Designing a nanobody against a bacterial YlxR domain-containing protein

The surface that the nanobody covers on this bacterial YlxR domain-containing protein is built from short strands, nearby loops and part of a helix. It mixes positively charged arginines and lysines with nonpolar side chains, including a tryptophan.

Target sequence: MTERRCIGCWQVKDRENLIKITAEHEHKNIVINPDSKTFGRAAYLCYNKSCIESAFKKGKLGKHLKANLPNELKGQLLDELRNS

Starting nanobody: EVQLVESGGGVVQPGGSLRLSCAASGFTVSKVNMYWYRQAAGIERELIASILGDGDTYYVDSVKGRFTISRDNSENTMYLQMNSLRAEDTGLYYCARDLYDVDDENYDDGDVNYYWGQGTLVTVSS

The predicted pose of the binder on its target:
């Protein structure tokens, strides 16, 4: 029912098929697939390597979240592919 | 009140050009992400071009190199320049903006609930 746009491929997908990434308001922590109590700027990615890689090109993900991304974030997102 | 009014649609031969306009009122075009969608008969609307608040642009592959999205901040208007038109470009063209400004603290980058224009018809036929 709910749809969102992936920042990797720029295609509209069902929300349930996307990784959500939120930069929290208070501590600027980056949370992958947060619970309902996490507030902040959010962006979405398909569960695939190509979209994840695209999001890190030219600082795109950090720019959209207005946040500094931890070095381990890309690896954590790629791990989501194995656990999904 | 947010309003978007498209114009510039018409009938054109294959290989021809048209420029669509989206006149905005009730908001500043440079403070939101804006989009062009098109809808062919019997098909759902498809996103074809985006211009972000900072001026970055994105296109789907089927229009890359032929269509150019732009805006004129002094006229508060977004444009779509369509060149090398083909029969498959025929459809109703809509402009849209995100519900939230790009600086909103809870900006949901990817939310596809928009304010929509009424659409302008483009027919490409020989």
């Amino acid at each position: 029912m709910t749809e969102r746009r992936c920042i990797g491929c720029w295609q509209v997908k069902d929300r349930e098929n996307l990784i959500k990434i939120t930069a929290e308001h208070e501590h600027k922590n980056i949370v992958i697939n947060p619970d309902s109590k996490t507030f902040g700027r959010a962006a979405y990615l398909c569960y695939n390597k190509s979209c994840i890689e695209s999001a890190f090109k030219k600082g795109k993900l950090g720019k959209h979240l207005k946040a500094n991304l931890p070095n381990e974030l890309k690896g954590q997102l790629l791990d989501e592919l194995r656990n999904s | 009140e947010v309003q978007l009014v498209e114009s510039g649609g018409g009938v054109v031969q294959p290989g021809g050009s048209l420029r669509l306009s989206c006149a905005a009122s009730g908001f500043t075009v440079s403070k939101v992400n804006m989009y062009w969608y098109r809808q062919a008969a019997g098909i759902e609307r498809e996103l074809i071009a985006s211009i972000l608040g900072d001026g970055d642009t994105y296109y789907v592959d089927s229009v890359k190199g032929r269509f150019t999205i732009s805006r004129d901040n002094s006229e508060n208007t977004m444009y779509l320049q369509m060149n090398s038109l083909r029969a498959e470009d025929t459809g109703l063209y809509y402009c849209a903006r995100d519900l939230y400004d790009v600086d909103d603290e809870n900006y949901d980058d990817g939310d596809v609930n928009y304010y929509w224009g009424q659409g302008t018809l483009v027919t490409v036929s020989s």

The target's strands contribute E3 to R5, W10 to V12 and R41 to Y44. Its loops add I7 to C9, K58 and K66, while K60 and H64 are helical. Numbering is sequential along each chain and follows no antibody scheme.

Every structure and binding outcome described here comes from computation, with nothing measured. Each mutant is made from and compared with the reference, meaning the best design so far. The first reference is the starting nanobody, which has no reliable predicted placement on the target.

1. D109P and G110F change neighboring positions in the binder's CDR3 loop, and predicted binding is far stronger. The nanobody now takes a defined position. Both new residues hydrogen-bond through their backbones to target R5, and P109 rests against target W10. The F110 ring lies among target R5, I7, W10, A43, Y44 and H64. Proline may stiffen the loop while phenylalanine covers nonpolar surface, but this mutant cannot separate their effects. Both changes carry forward.

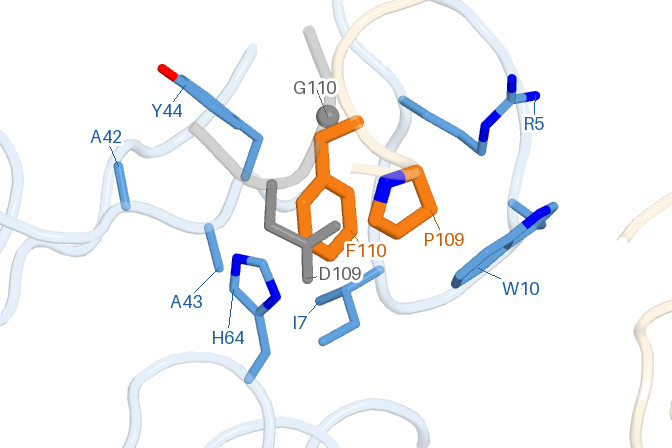
D109P and G110F near target R5, W10 and H64, with old side chains gray, new ones orange and target residues blue. The close-ups each come from a single predicted structure, whose polar contacts are dashed; the text goes by what most predictions agree on, which may be fewer bonds.

2. Y114E, later in CDR3, leaves predicted affinity about the same. The tyrosine hydrogen-bonds to target R5 and lies against it, whereas glutamate forms a salt bridge with it. Binder Y35 also gains contact with target W10. One way of holding the arginine seems to substitute for another, and the reference keeps Y114.

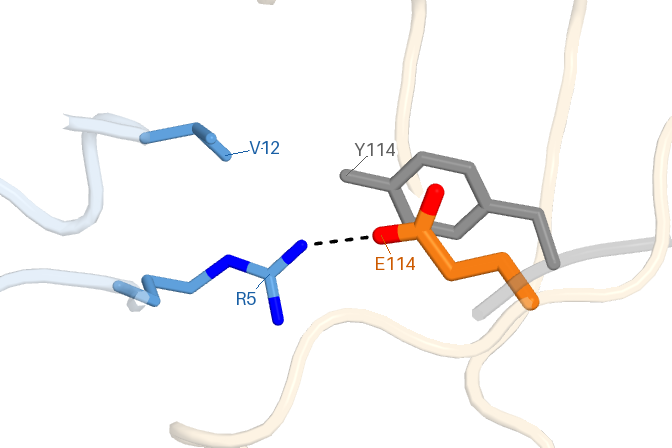
Y114E beside target R5 and V12.

3. With N33R in CDR1, the predicted effect is strongly negative. Asparagine only grazes target W10, and with arginine the complex can no longer be modelled reliably. A long, positive side chain may be hard to fit near the tryptophan on an already basic surface. N33 stays.

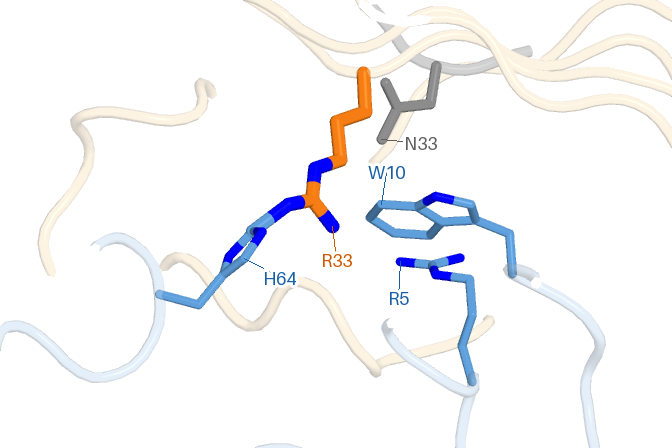
N33R with target R5, W10 and H64.

4. V112P in CDR3 is computed to be favorable. Valine contacts target R4 and V12, while proline contacts target E3 and V12. This small shift does not obviously explain the gain, which may instead come from proline restricting the backbone to a shape that suits the target strand. This mutant becomes the reference.

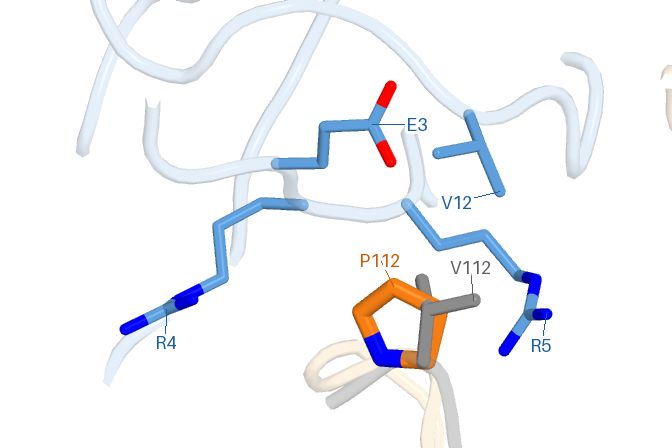
V112P near target E3, R4 and V12.

5. Combining S50Y in CDR2 with E105D in CDR3 makes predicted binding much weaker. In the reference, S50 brushes target W10 and E105 has no consistent partner. The mutant has no dependable placement. Crowding by the large tyrosine is plausible, although the pair alone cannot establish that. Neither change is kept.

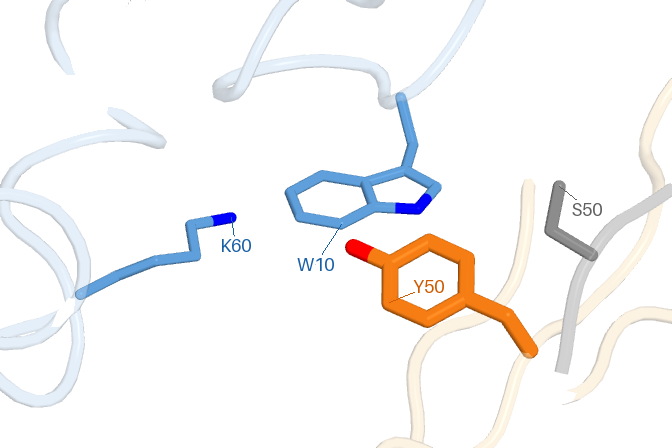
S50Y with target W10 and K60.

6. S50Y alone gives far lower predicted affinity. Replacing the serine at the edge of target W10 again leaves the binding arrangement uncertain, so this change is enough to cause the loss without E105D. There is probably too little room for a ring here, and S50 stays.

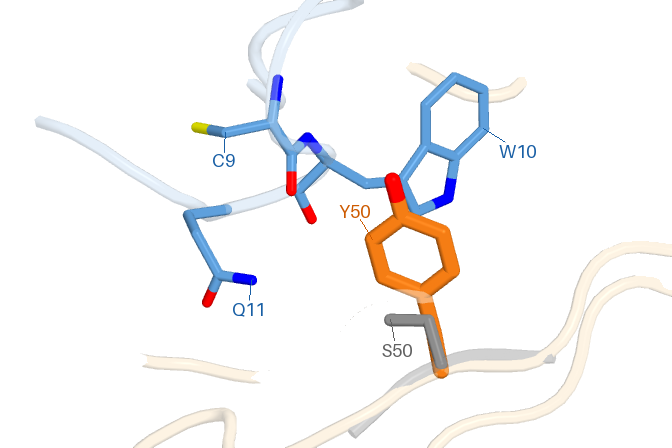
S50Y overlaid on the reference pose near target C9, W10 and Q11.

7. F110G restores the original glycine in CDR3, and the predicted effect is roughly neutral. The ring's contacts disappear, but the backbone hydrogen bond with target R5 survives. Binder Y107 gains a backbone hydrogen bond to target R41, while binder D111 loses its salt bridge to target R4. With P109 and P112 present, the ring appears dispensable despite all that it touches, which suggests that backbone pairing matters more. The reference retains F110.

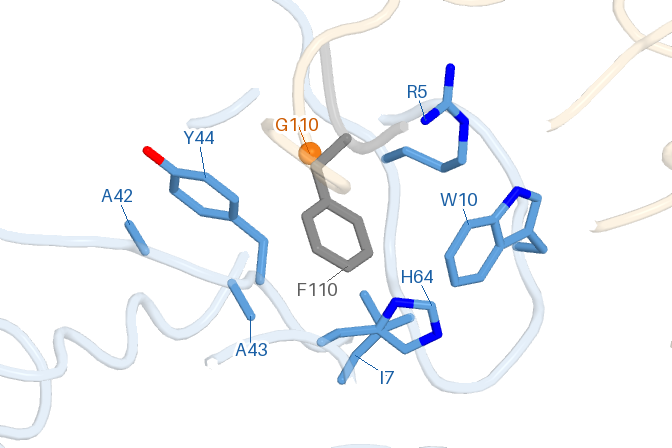
F110G among target R5, I7, W10, Y44 and H64.

8. D108Y and F110L, both in CDR3, together give higher predicted affinity. D108 has no lasting contact, whereas Y108 hydrogen-bonds to the backbone of target A42 and leans on target H64. L110 keeps the backbone bond and all the phenylalanine's neighbors except target Y44. Binder Y35 gains a hydrogen bond to target W10, and binder Y107 a backbone bond to target R41, while binder Y114 no longer lies against target R5. The new anchor at 108 may explain the gain, but it is not tested alone. Both changes enter the reference.

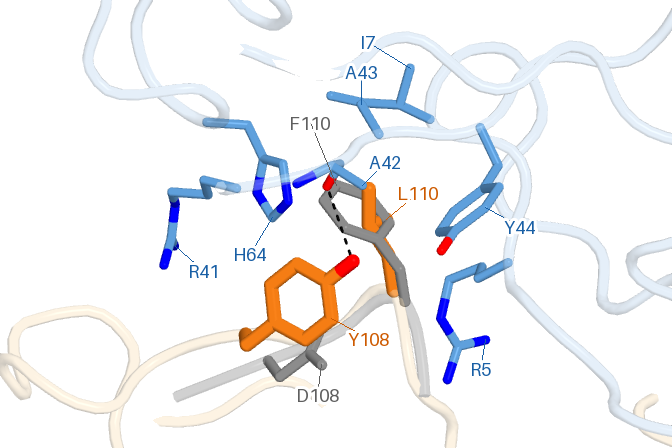
D108Y and F110L near target R5, A42, Y44 and H64.

9. Y35N in CDR1 is computed to be highly unfavorable. The tyrosine hydrogen-bonds to target R5 and W10 and also lies against that arginine. With asparagine, no convincing complex emerges. Although asparagine can form hydrogen bonds, it probably lacks the reach and surface to span these residues. The change is dropped.

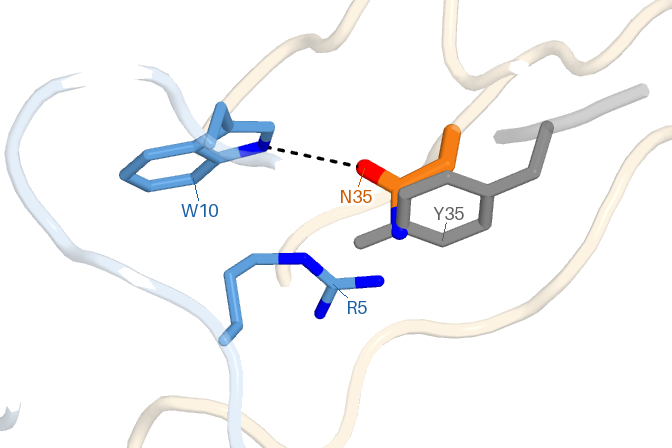
Y35N beside target R5 and W10.

10. Y35D puts an acid at the same position, and predicted binding is far weaker. The tyrosine's links to target R5 and W10 give way to an uncertain placement. A negative charge might seem to suit the arginine, but both short replacements suggest that the length and ring of tyrosine matter. Y35 remains.

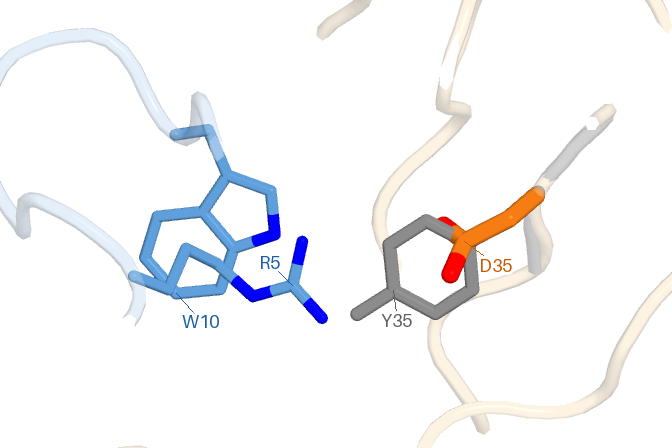
Y35D overlaid on the reference pose beside target R5 and W10.

11. For Y107R with Y108L in CDR3, the predicted effect is large and negative. R107 only skims target R41, losing the backbone hydrogen bond, and L108 keeps neither of the tyrosine's contacts with target A42 and H64. Binder P109 and P112 also lose contact with target W10 and R4, respectively. Repulsion between arginines, loss of the hydroxyl at 108, or both could loosen the loop. Both tyrosines stay.

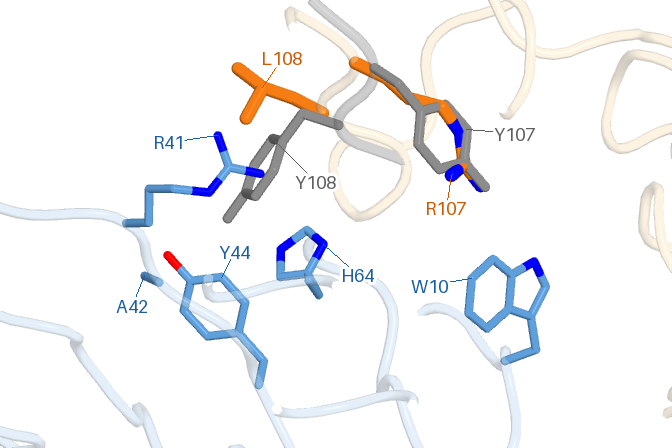
Y107R and Y108L near target R41, A42 and H64.

12. The CDR3 pair Y107D and L110Y gives much lower predicted affinity. In the reference these positions make backbone hydrogen bonds to target R41 and R5, but the mutant cannot be placed with confidence. Aspartate may alter the loop's shape, or the tyrosine hydroxyl may fit poorly where leucine meets target I7 and A43. The cause is unresolved, and neither change is kept.

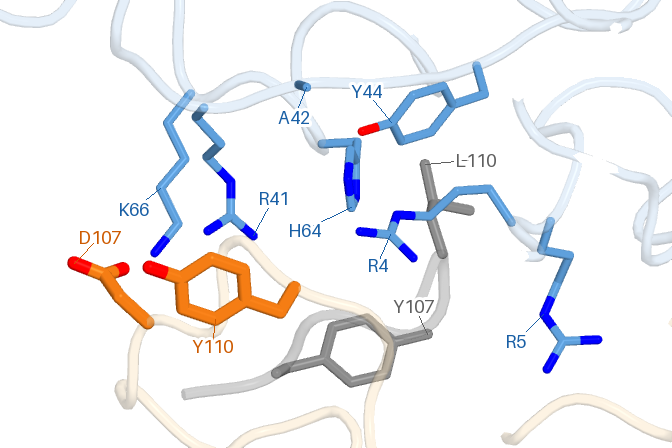
Y107D and L110Y overlaid on the reference pose near target R5, R41 and H64.

13. S50L and Y58M, both in CDR2, are together computed to be very unfavorable. S50 sits at the fringe of target W10, and Y58 rests on target C9 and W10. The mutant finds no well-defined position. Leucine may crowd position 50, as proposed for tyrosine, but losing the ring at 58 could also contribute. The reference is unchanged.

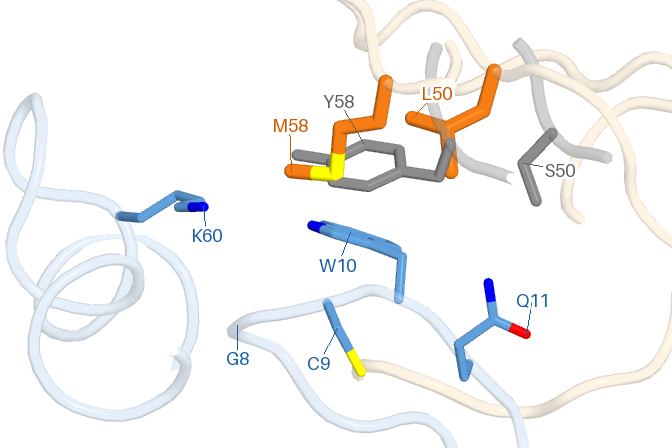
S50L and Y58M with target C9, W10 and Q11.

14. After L110F and P112L in CDR3, predicted binding is essentially unchanged. F110 regains target Y44, and L112 adds target R5 to the proline's current neighbors, E3, R4 and V12. Binder L47, E105 and Y107 pick up contacts with target V12, K66 and H64, respectively. However, binder D56 loses its salt bridge to target K58, and binder Y108 leaves target H64. The gains and losses may offset each other, and L110 and P112 stay.

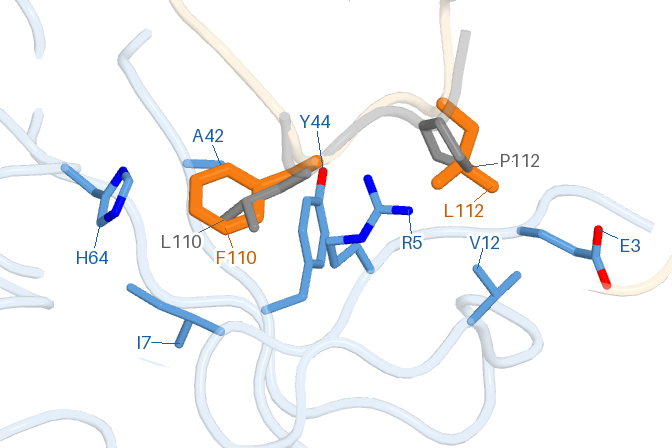
L110F and P112L near target E3, R5, V12 and Y44.

15. D56N with Y58F in CDR2 makes predicted binding far weaker. D56 pairs with target K58, and Y58 covers target C9 and W10. The changes remove little more than a charge and a hydroxyl, yet no trustworthy arrangement remains. The missing salt bridge is a plausible cause, though the hydroxyl may matter too. Both changes are discarded.

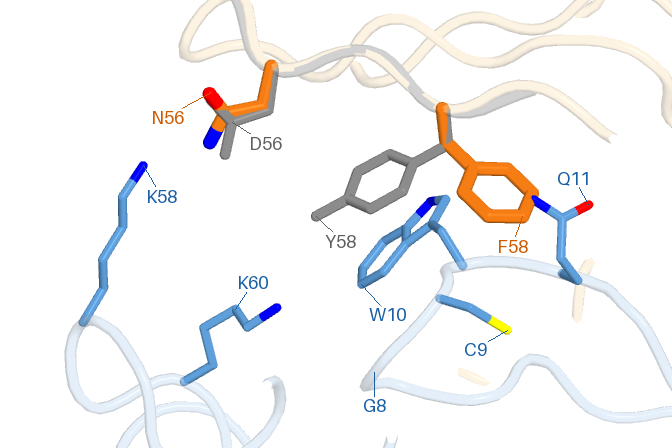
D56N and Y58F overlaid on the reference pose near target C9, W10 and K58.

16. Y58M on its own has a strongly negative predicted effect. Methionine still touches target C9 and W10, and binder D98 even gains a salt bridge to target R5, so the contacts do not explain the loss. A flexible chain may be a poor substitute for tyrosine's flat, hydroxyl-bearing ring. Y58 stays.

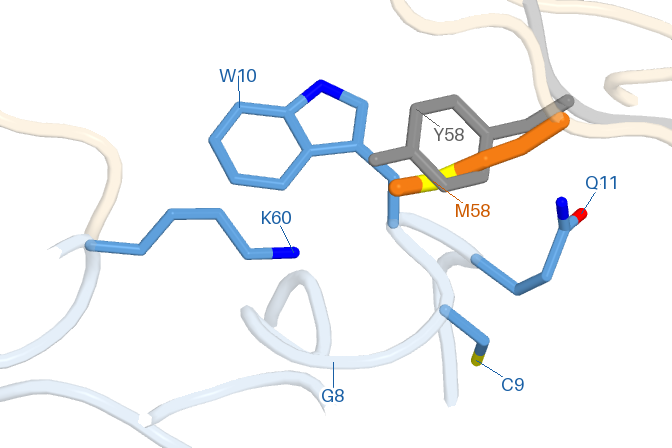
Y58M beside target C9, W10 and Q11.

The best design overall is mutant 8, which differs from the start by D108Y, D109P, G110L and V112P. Its predicted binding is far stronger than that of the starting nanobody, and its interface is modelled with confidence.

Final sequence: EVQLVESGGGVVQPGGSLRLSCAASGFTVSKVNMYWYRQAAGIERELIASILGDGDTYYVDSVKGRFTISRDNSENTMYLQMNSLRAEDTGLYYCARDLYDVDDENYYPLDPNYYWGQGTLVTVSS

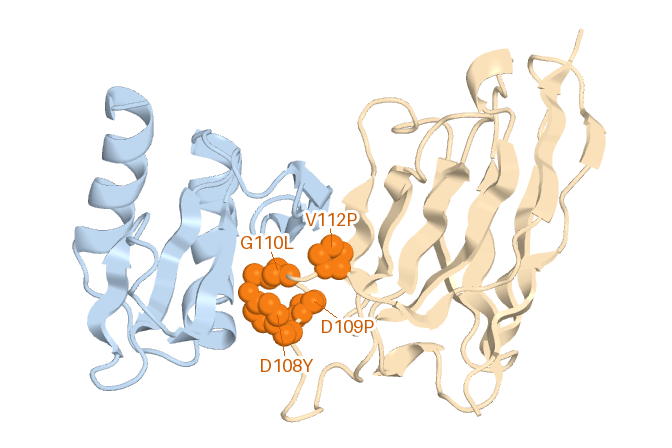
The whole final complex, with the target pale blue, the binder pale orange and side chains that differ from the start as orange spheres.

Against this target, the predictions favor a CDR3 that lies along the strand bearing target R5 and bonds to that residue through the backbone at binder positions 109 and 110. Proline suits 109 and improves on valine at 112. Position 110 accepts leucine or phenylalanine, and even glycine in one setting. On either side, binder Y107 and Y108 reach target R41, A42 and H64, and acidic D111 pairs with target R4. Binder position 114 can engage target R5 with either tyrosine or glutamate.

Around target W10, the predictions favor keeping the binder's tyrosines at 35 and 58, in an interface that also includes nonpolar L52 and the salt bridge from D56 to target K58. They argue against arginine at 33, short polar residues at 35, bulk at 50 and methionine at 58. The pairs Y107R with Y108L, Y107D with L110Y, and D56N with Y58F are also disfavored, although the share of each individual change is unknown.